The target is an IDEAL domain-containing protein from Metabacillus fastidiosus: MSQNFIVMKPFAHQIDCFCPDSIHAELLTINKQDIIKMTNECKFVDNNGWYSLIIINDESSFYIANEDLDMYVKQEKIISVLDIELKINYLKFSINQSLDKHDKVSFLKFTKELNDLRVFNTILNTM

The starting antibody Fv, numbered sequentially along each chain, is: VH: EVQLVESGGGLVQPDGSLRLSCAVSGYTIINGLGHNWIRQTPGKGLEWVASVNSRGITYYNPSVKGRITISRDGSKNTFYLQMNSLRAEDTAVYYCAKTTILNGSRTFTVWGQGTLVTVSS VL: DIQLTQSPSSLSASVGDRVTITCRASKSLISQDINYLNWYQQKPGRAPKLLIYAASRLKSGVPSRFSGSGSGTHFTLTISSLQPEDFATYYCQQVYSSSLTFGQGTKVEIK

Computed backbone of the complex, before any changes:
Amino acid sequence: MSQNFIVMKPFAHQIDCFCPDSIHAELLTINKQDIIKMTNECKFVDNNGWYSLIIINDESSFYIANEDLDMYVKQEKIISVLDIELKINYLKFSINQSLDKHDKVSFLKFTKELNDLRVFNTILNTM
Amino acid sequence: EVQLVESGGGLVQPDGSLRLSCAVSGYTIINGLGHNWIRQTPGKGLEWVASVNSRGITYYNPSVKGRITISRDGSKNTFYLQMNSLRAEDTAVYYCAKTTILNGSRTFTVWGQGTLVTVSS
Amino acid sequence: DIQLTQSPSSLSASVGDRVTITCRASKSLISQDINYLNWYQQKPGRAPKLLIYAASRLKSGVPSRFSGSGSGTHFTLTISSLQPEDFATYYCQQVYSSSLTFGQGTKVEIK
């Protein structure tokens, strides 16, 4: 199954160009709620490592270094669709547990975290 | 819906000047990748004229040798082609086009309908 | 500048025919296994429309009867079964260098 990501924070990505003189190198602005779809296509670039072909918003497609993708995940700029779904399920469970234990501090914390993720509900329901 | 609309074409005398405009709707040009002018004549077909990329770097066809300038105005969501020292061979339909990156390279995916520039000799 | 030469300059064909158009580049257009060549279709009075990018990849929404092949300096656009809406002029385009160029065009006409 191809892995998809949702953009959590806006950032700029420099699209690598494998062309002479880097004339296709562009700085792409990636916005909150943009969708990144992974394809199964990859390539190894001498001295640069593995690249994966991605599609952004069903419009642009380009190769991204797997190291850059990993960095964006670690920086919490993007999150996989699977991971955000798991996080939502965990928060729903934790809210119910907080209610059962009468733990107001945890309830307010988890409720706020779940509410902060509601902006992504439309995207998640359409995927 | 992304749309590009050219304007500013018309009849001009040799050695004259003209500024073409491409008004953009459906996205903000300063957040887009690249913007381009392509012209077409019956004798030469399609000919790329100028581009500006996402970083504001400009590229020109050598055949226009410093007579032409591409620019953008983010506040008006419009990009321009300033043409000076016009010659008969500049007579053409001028298209503006949006760059999309597909498989890591430039393509022109959305075009305007074109505007005619006629340089009377 | 990289010169692109299309063959033929024009052709006549009937609906249902297989049509093949070639594009030859004066310099190789491949780098890191990417071929920097596109194909466009243009109908009279209209702007060009992207059909094929990276020599062989079909643009979304383009009918599957269109295909591209080739690599380096020799490229082919094929229409497997010509339809009435396919009568148009076809252009190849290189995006390998900063000075972008188009082929001279191939006009496909009804026989």
């Amino acid at each position: 199954m191809s892995q998809n990501f949702i953009v959590m924070k806006p950032f700029a990505h420099q699209i690598d160009c494998f062309c002479p003189d880097s004339i296709h190198a562009e700085l792409l602005t990636i916005n909150k709620q943009d969708i990144i779809k992974m394809t199964n296509e990859c390539k190894f670039v001498d001295n640069n490592g593995w690249y994966s072909l991605i599609i952004i918003n069903d419009e642009s497609s380009f190769y991204i270094a797997n190291e850059d993708l990993d960095m964006y995940v670690k920086q919490e700029k993007i999150i996989s669709v699977l991971d955000i779904e798991l996080k939502i399920n965990y928060l729903k469970f934790s809210i119910n547990q907080s209610l059962d234990k009468h733990d107001k501090v945890s309830f307010l914390k988890f409720t706020k975290e779940l509410n902060d993720l509601r902006v992504f509900n439309t995207i998640l329901n359409t995927m | 819906e992304v749309q590009l609309v050219e304007s500013g074409g018309g009849l001009v005398q040799p050695d004259g000047s003209l500024r073409l405009s491409c008004a953009v709707s459906g996205y903000t040009i300063i957040n887009g990748l690249g913007h381009n002018w392509i012209r077409q004549t019956p004798g030469k077909g399609l000919e790329w004229v100028a581009s500006v990329n996402s970083r504001g770097i400009t590229y020109y066809n050598p055949s226009v040798k410093g007579r032409i300038t591409i620019s953008r105005d983010g506040s008006k969501n419009t990009f321009y082609l300033q043409m000076n020292s016009l010659r008969a061979e500049d007579t053409a339909v001028y298209y503006c086009a949006k760059t999309t990156i597909l498989n890591g390279s430039r393509t022109f995916t959305v075009w305007g309908q074109g505007t005619l520039v006629t340089v009377s000799s | 500048d990289i010169q692109l030469t299309q063959s033929p300059s024009s052709l006549s064909a009937s609906v249902g025919d297989r049509v093949t158009i070639t594009c030859r580049a004066s310099k190789s257009l491949i780098s890191q296994d990417i071929n920097y060549l596109n194909w466009y279709q243009q109908k009279p009075g209209r702007a060009p429309k992207l059909l094929i990018y990276a020599a062989s990849r079909l643009k979304s929404g383009v009918p599957s009867r269109f295909s591209g092949s080739g690599s380096g300096t020799h490229f082919t656009l094929t229409i497997s079964s010509l339809q009435p809406e396919d009568f148009a002029t076809y252009y190849c385009q290189q995006v390998y260098s900063s000075s972008l160029t188009f082929g001279q065009g191939t006009k496909v006409e009804i026989k």

Every structure and outcome here is a computed view of the interface, and none is a laboratory measurement.

Does heavy-chain p.Ser105Arg, in CDR-H3, hurt binding? Yes, it is predicted to. Serine only grazes target His24, and the much longer arginine finds no lasting partner. Heavy-chain Tyr59 gains a contact with target Ile23, but the added charge appears to buy nothing in this setting. The starting design remains the parent, the best so far on which each step builds.

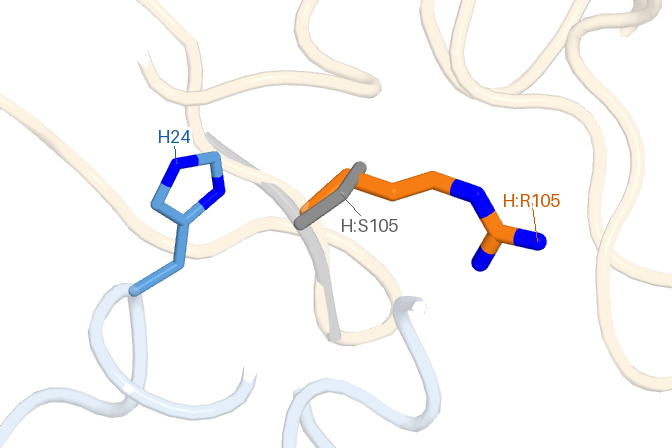
Heavy-chain p.Ser105Arg near target His24, with the old side chain gray, the new one orange and target residues blue. Throughout, dashed lines are the polar contacts of just the one model drawn; the text follows the consensus of the predictions, so the two can differ.

Does light-chain p.Tyr96Trp, in CDR-L3, loosen the hold on the target? No, the predicted hold is about the same. Both rings rest against target Pro20, suggesting that either aromatic can cover the proline. Heavy-chain Arg106 stops packing against target His24, and the parent stays.

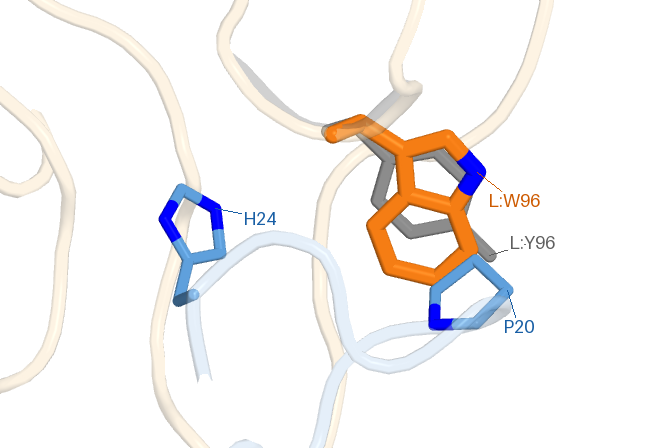
Light-chain p.Tyr96Trp with target Pro20 and His24.

Does heavy-chain p.Arg106Ile, in CDR-H3, make the binder less effective? No, it is predicted to be more effective. Like arginine, isoleucine lies against target His24 and hydrogen-bonds to it through the backbone, so a compact, uncharged side chain seems sufficient. Heavy-chain Tyr59 also meets target Ile23, and the backbone of light-chain Ser98 bonds to target Asp21. This design becomes the parent.

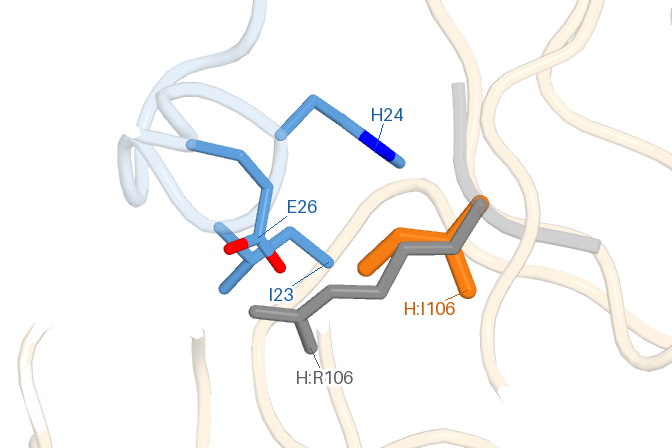
Heavy-chain p.Arg106Ile with target Ile23, His24 and Glu26.

With heavy-chain p.Asn103Val and p.Ser105Arg together in CDR-H3, does the variant gain or lose affinity? It gains predicted affinity. Valine keeps asparagine's backbone hydrogen bonds to target Ser61 and adds packing against target Tyr63, as suits a branched, nonpolar residue beside a strand. Where serine hardly reached the target, arginine now lies along target Cys17, Cys19 and Ile23.

Nearby, heavy-chain Gly34 bonds to target Glu26, Asn53 bonds to the backbone of target Ala25, and framework Trp48 meets target His24, although the light-chain Ser98 bond to target Asp21 goes. Arginine's earlier setback suggests that its value depends on its neighbors, but this step cannot divide the credit. Both replacements are carried forward.

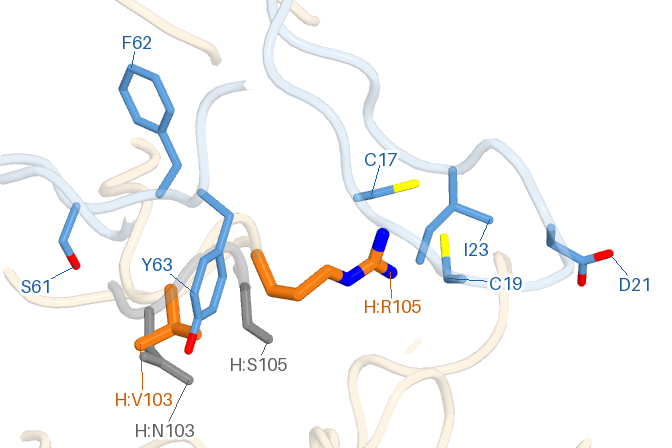
Heavy-chain p.Asn103Val and p.Ser105Arg with target Cys17, Cys19, Asp21, Ile23, Ser61, Phe62 and Tyr63.

How do heavy-chain p.Ile101Val and p.Val103Asp, both in CDR-H3, alter the interaction? The modelled interaction is greatly diminished. Both positions keep their backbone bonds to target Ser61. The shorter Val101 still touches target Ile15 but no longer Glu26, while Asp103 trades target Tyr63 for Leu53 and an extra bond to Ser61. A carboxylate in these nonpolar surroundings may be costly, though either replacement could be responsible. Neither is kept.

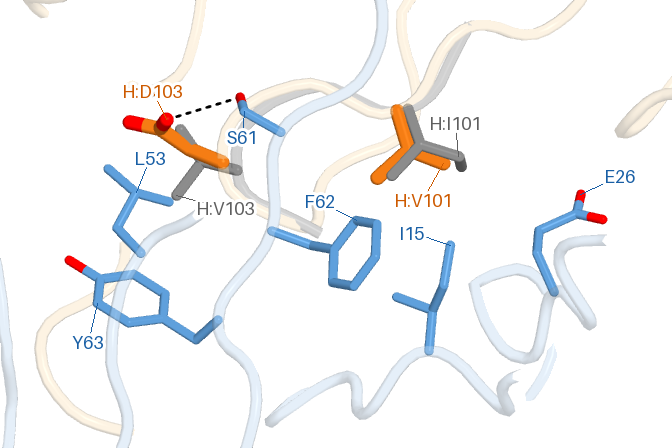
Heavy-chain p.Ile101Val and p.Val103Asp with target Ile15, Glu26, Leu53, Ser61, Phe62 and Tyr63.

Does light-chain p.Gln32Gly, in CDR-L1, hurt binding? Yes, predicted binding is weaker. The backbone bond to target Lys43 survives, but glycine has no side chain to lay against target Phe18 as glutamine does. The contacts of heavy-chain Gly34, Trp48 and Asn53 also disappear. Covering the phenylalanine seems worthwhile, and glutamine stays.

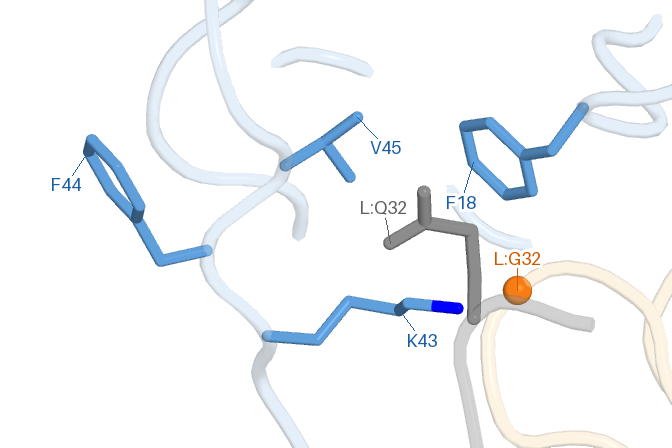
Light-chain p.Gln32Gly with target Phe18, Lys43, Phe44 and Val45.

Do heavy-chain p.Gly104Ala in CDR-H3 and light-chain p.Ser97His in CDR-L3 reduce the hold on the target? Yes, the computed hold is reduced. Glycine pairs its backbone with that of target Ser61, whereas alanine makes no stable contact. Light-chain position 97 stays peripheral, with serine brushing target Asp21 and Ile23 and histidine brushing Asp21 and His24. The loop may need a backbone shape that comes easily only to glycine, but the replacements are not tested separately. Both are dropped.

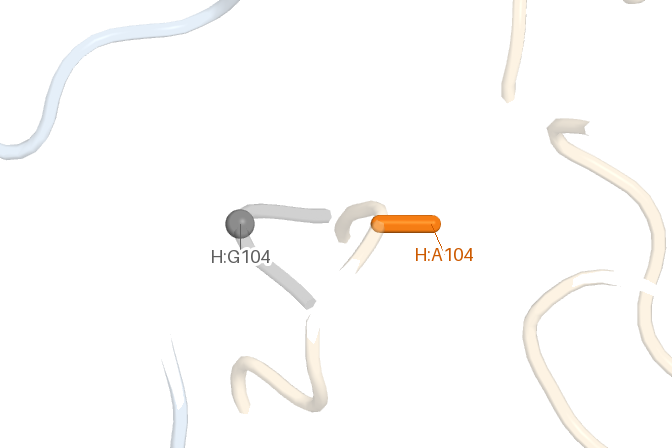
Heavy-chain p.Gly104Ala, with the old binder laid onto the new pose and no target residue close enough to draw.

Does heavy-chain p.Leu102Ile, in CDR-H3, render the binder less effective? Yes, less effective in the prediction. Leucine skims target Glu59 and Ser61, and isoleucine skims only Ser61, which explains little. Some contacts form elsewhere, but those of heavy-chain Gly34, Trp48 and Asn53 are lost, so branching nearer the backbone may shift the loop. The parent stands.

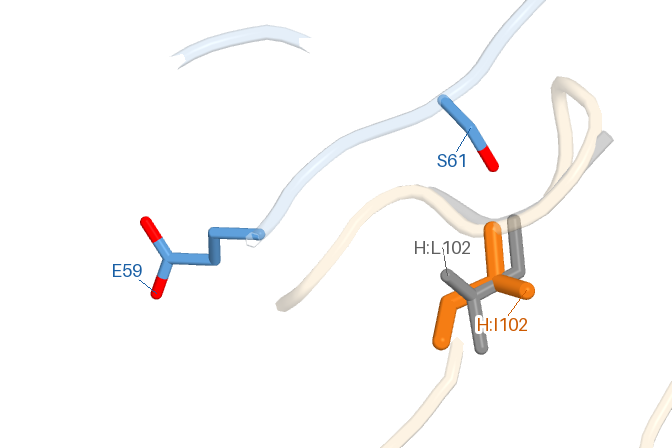
Heavy-chain p.Leu102Ile with target Glu59 and Ser61.

Does the light-chain p.Arg57His variant, altered in CDR-L2, gain or lose affinity? It loses a great deal of predicted affinity. Arginine forms a salt bridge with target Glu41, while the shorter, mostly neutral histidine holds no steady contact. Heavy-chain Trp48 and Tyr59 also leave target His24, and Asn53 leaves target Ala25. With changes this widespread, the loss cannot be pinned on the salt bridge. Arginine is retained.

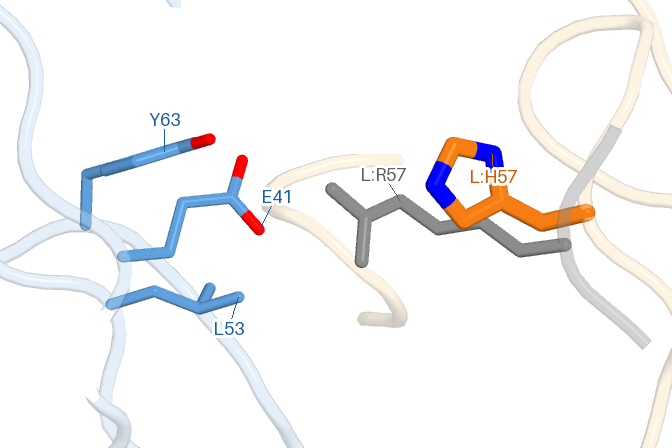
Light-chain p.Arg57His with target Glu41, Leu53 and Tyr63.

How does light-chain p.Ser98Gly, in CDR-L3, alter the interaction? The modelled interaction is enhanced. Serine touches target Ile23 and bonds through its backbone to target His24. Glycine gives up the packing but makes backbone bonds to both Asp21 and His24, and heavy-chain Arg105 gains a salt bridge to Asp21. Removing the side chain plausibly lets this target loop settle closer. The variant becomes the parent.

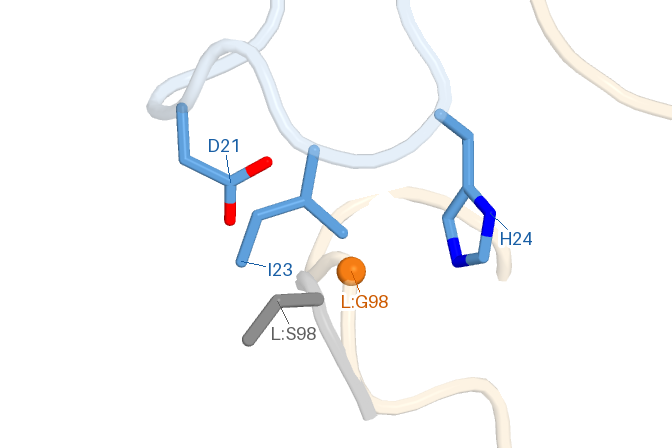
Light-chain p.Ser98Gly with target Asp21, Ile23 and His24.

Do heavy-chain p.Ile101Tyr and p.Arg105Ser, both in CDR-H3, hurt binding? Yes, predicted binding suffers badly. Tyrosine preserves isoleucine's contacts with target Ile15, Glu26 and Ser61 and adds a bond to the backbone of target His24. Serine, however, forfeits all that arginine supplies: packing against target Cys17 and Cys19, the Asp21 salt bridge and a bond to the Ile23 backbone. That loss is a plausible cause, though crowding by tyrosine cannot be excluded. The parent is unchanged.

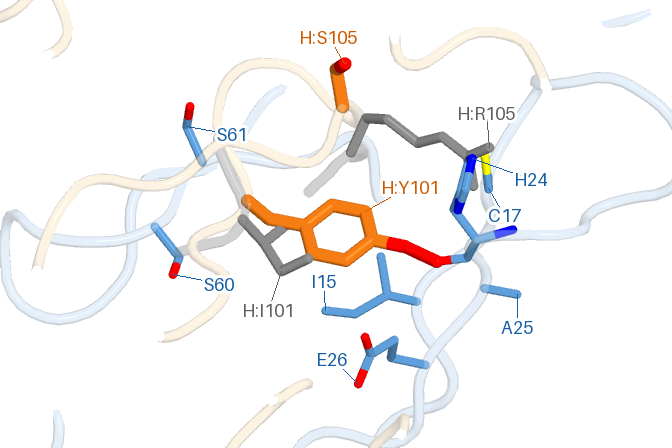
Heavy-chain p.Ile101Tyr and p.Arg105Ser with target Ile15, Cys17, His24, Ala25, Glu26, Ser60 and Ser61.

Does heavy-chain p.Leu33Lys, in CDR-H1, weaken the hold on the target? Yes, the predicted hold is weaker. Leucine nestles against target Glu26 and Leu28, whereas lysine forms a salt bridge with target Glu59, as does heavy-chain Lys98. Heavy-chain Gly34 and Thr99 meanwhile lose Glu26. The new charge pairs apparently do not repay the lost fit, so leucine stays.

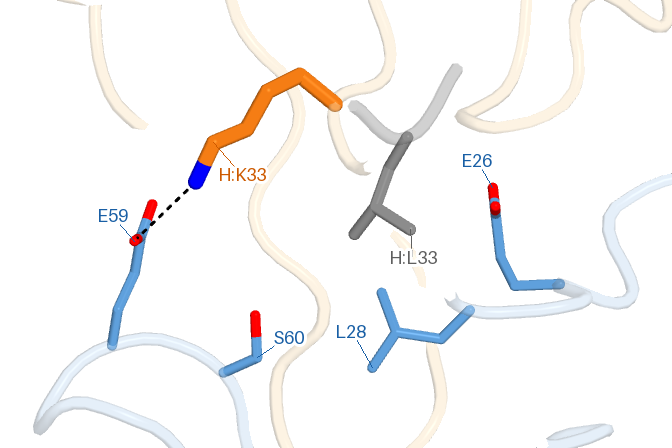
Heavy-chain p.Leu33Lys with target Glu26, Leu28, Glu59 and Ser60.

Does heavy-chain p.Arg55Met, in CDR-H2, make the binder less effective? No, it is predicted to be about equally effective. Arginine leans on target Leu27, and methionine does likewise while also reaching target Ala25 and Glu26. A long, flexible side chain seems to serve with or without a charge. The parent keeps its place.

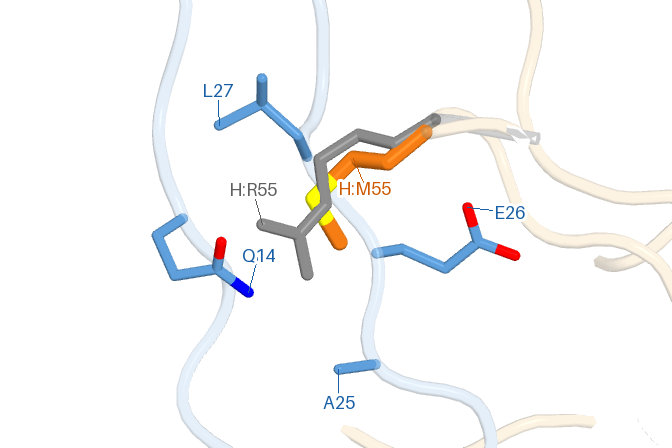
Heavy-chain p.Arg55Met with target Gln14, Ala25, Glu26 and Leu27.

Does affinity rise or fall with light-chain p.Gly98Arg, in CDR-L3? Predicted affinity falls sharply. Arginine packs against target Asp21 and Ile23 and keeps glycine's backbone bond to Asp21, but loses the one to target His24. Heavy-chain Trp48 and Tyr59 lose His24 too. Since glycine also outperforms serine here, bulk probably keeps the target loop from seating. Glycine remains.

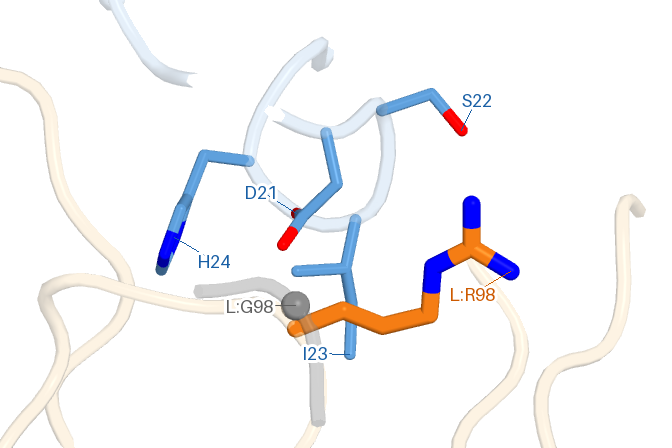
Light-chain p.Gly98Arg with target Asp21, Ser22, Ile23 and His24.

How do heavy-chain p.Ser54Tyr in CDR-H2 and light-chain p.Leu100Asp in CDR-L3 alter the interaction? The computed interaction is severely diminished. Serine bonds to target Glu26 through both backbone and side chain. Tyrosine loses both bonds, keeps one to the backbone of target Leu27, and rests against Leu27 and Thr29. Aspartate abandons leucine's packing against target His24. Each replacement disturbs a heavily contacted target residue, so either could account for the decline, and neither is kept.

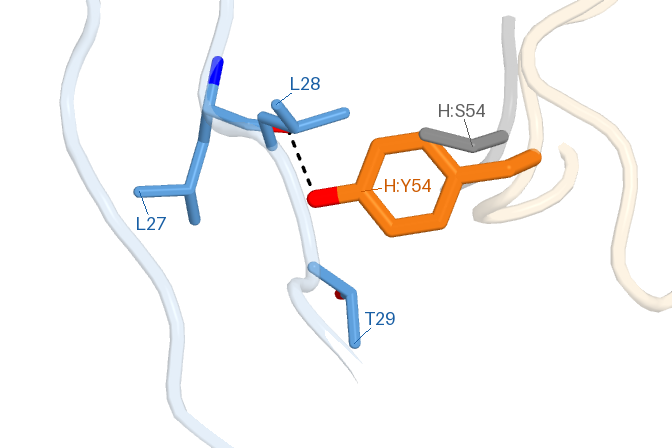
Heavy-chain p.Ser54Tyr with target Leu27, Leu28 and Thr29, the old binder laid onto the new pose.

Does light-chain p.Arg57Asn, in CDR-L2, hurt binding? No, predicted binding is essentially unchanged. Like histidine, asparagine loses the salt bridge to target Glu41 and makes no lasting contact, while heavy-chain Lys98 pairs with target Glu59. The Glu41 bridge therefore looks dispensable, and local contacts do not explain why histidine fares so much worse. The parent stays.

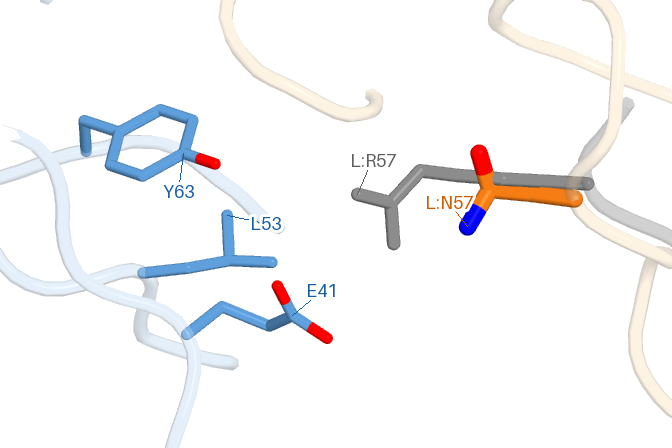
Light-chain p.Arg57Asn with target Glu41, Leu53 and Tyr63.

The best design overall carries heavy-chain p.Asn103Val, p.Ser105Arg and p.Arg106Ile with light-chain p.Ser98Gly. Its interface is confidently modelled, and it is predicted to bind far better than the starting design: VH: EVQLVESGGGLVQPDGSLRLSCAVSGYTIINGLGHNWIRQTPGKGLEWVASVNSRGITYYNPSVKGRITISRDGSKNTFYLQMNSLRAEDTAVYYCAKTTILVGRITFTVWGQGTLVTVSS VL: DIQLTQSPSSLSASVGDRVTITCRASKSLISQDINYLNWYQQKPGRAPKLLIYAASRLKSGVPSRFSGSGSGTHFTLTISSLQPEDFATYYCQQVYSGSLTFGQGTKVEIK

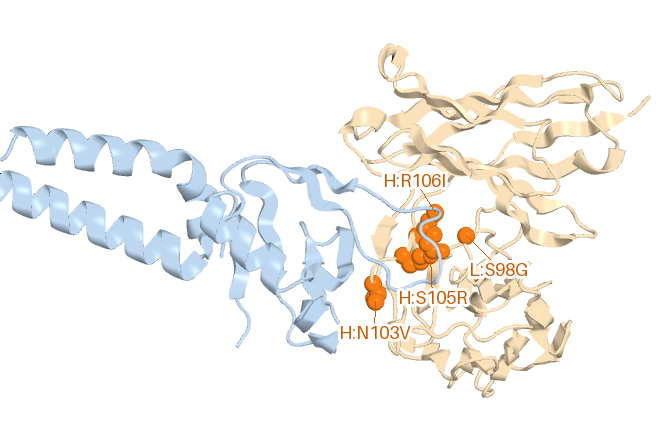
The whole final complex, with the target pale blue, the binder pale orange and side chains that differ from the start as orange spheres.

The predictions favor a binder that closely surrounds the target loop running through Asp21, His24 and Glu26. Target His24 is covered by the nonpolar or aromatic side chains of heavy-chain Trp48, Tyr59 and Ile106 and light-chain Leu100. Glycine at light-chain 98 leaves room for backbone bonds, and in this setting heavy-chain Arg105 spans the target cysteines and pairs with Asp21. Around target Glu26 and Leu28, the favored design has a small hydrogen-bonding serine at heavy-chain 54 and a nonpolar leucine at 33.

At the target strand, the predictions favor backbone pairing with Ser61 through heavy-chain Ile101, Val103 and Gly104, with the branched side chains covering target Ile15 and Tyr63 and leucine retained at 102. Light-chain Gln32 covers target Phe18, and either tyrosine or tryptophan at light-chain 96 suits target Pro20. Charge appears optional at heavy-chain 55 and light-chain 57.

The predictions disfavor bulk at light-chain 98, glycine at light-chain 32, histidine at light-chain 57 and lysine at heavy-chain 33. Less certainly, because they are tried only in pairs, they also argue against aspartate at heavy-chain 103 or light-chain 100, resizing heavy-chain 101, and enlarging heavy-chain 54 or 104.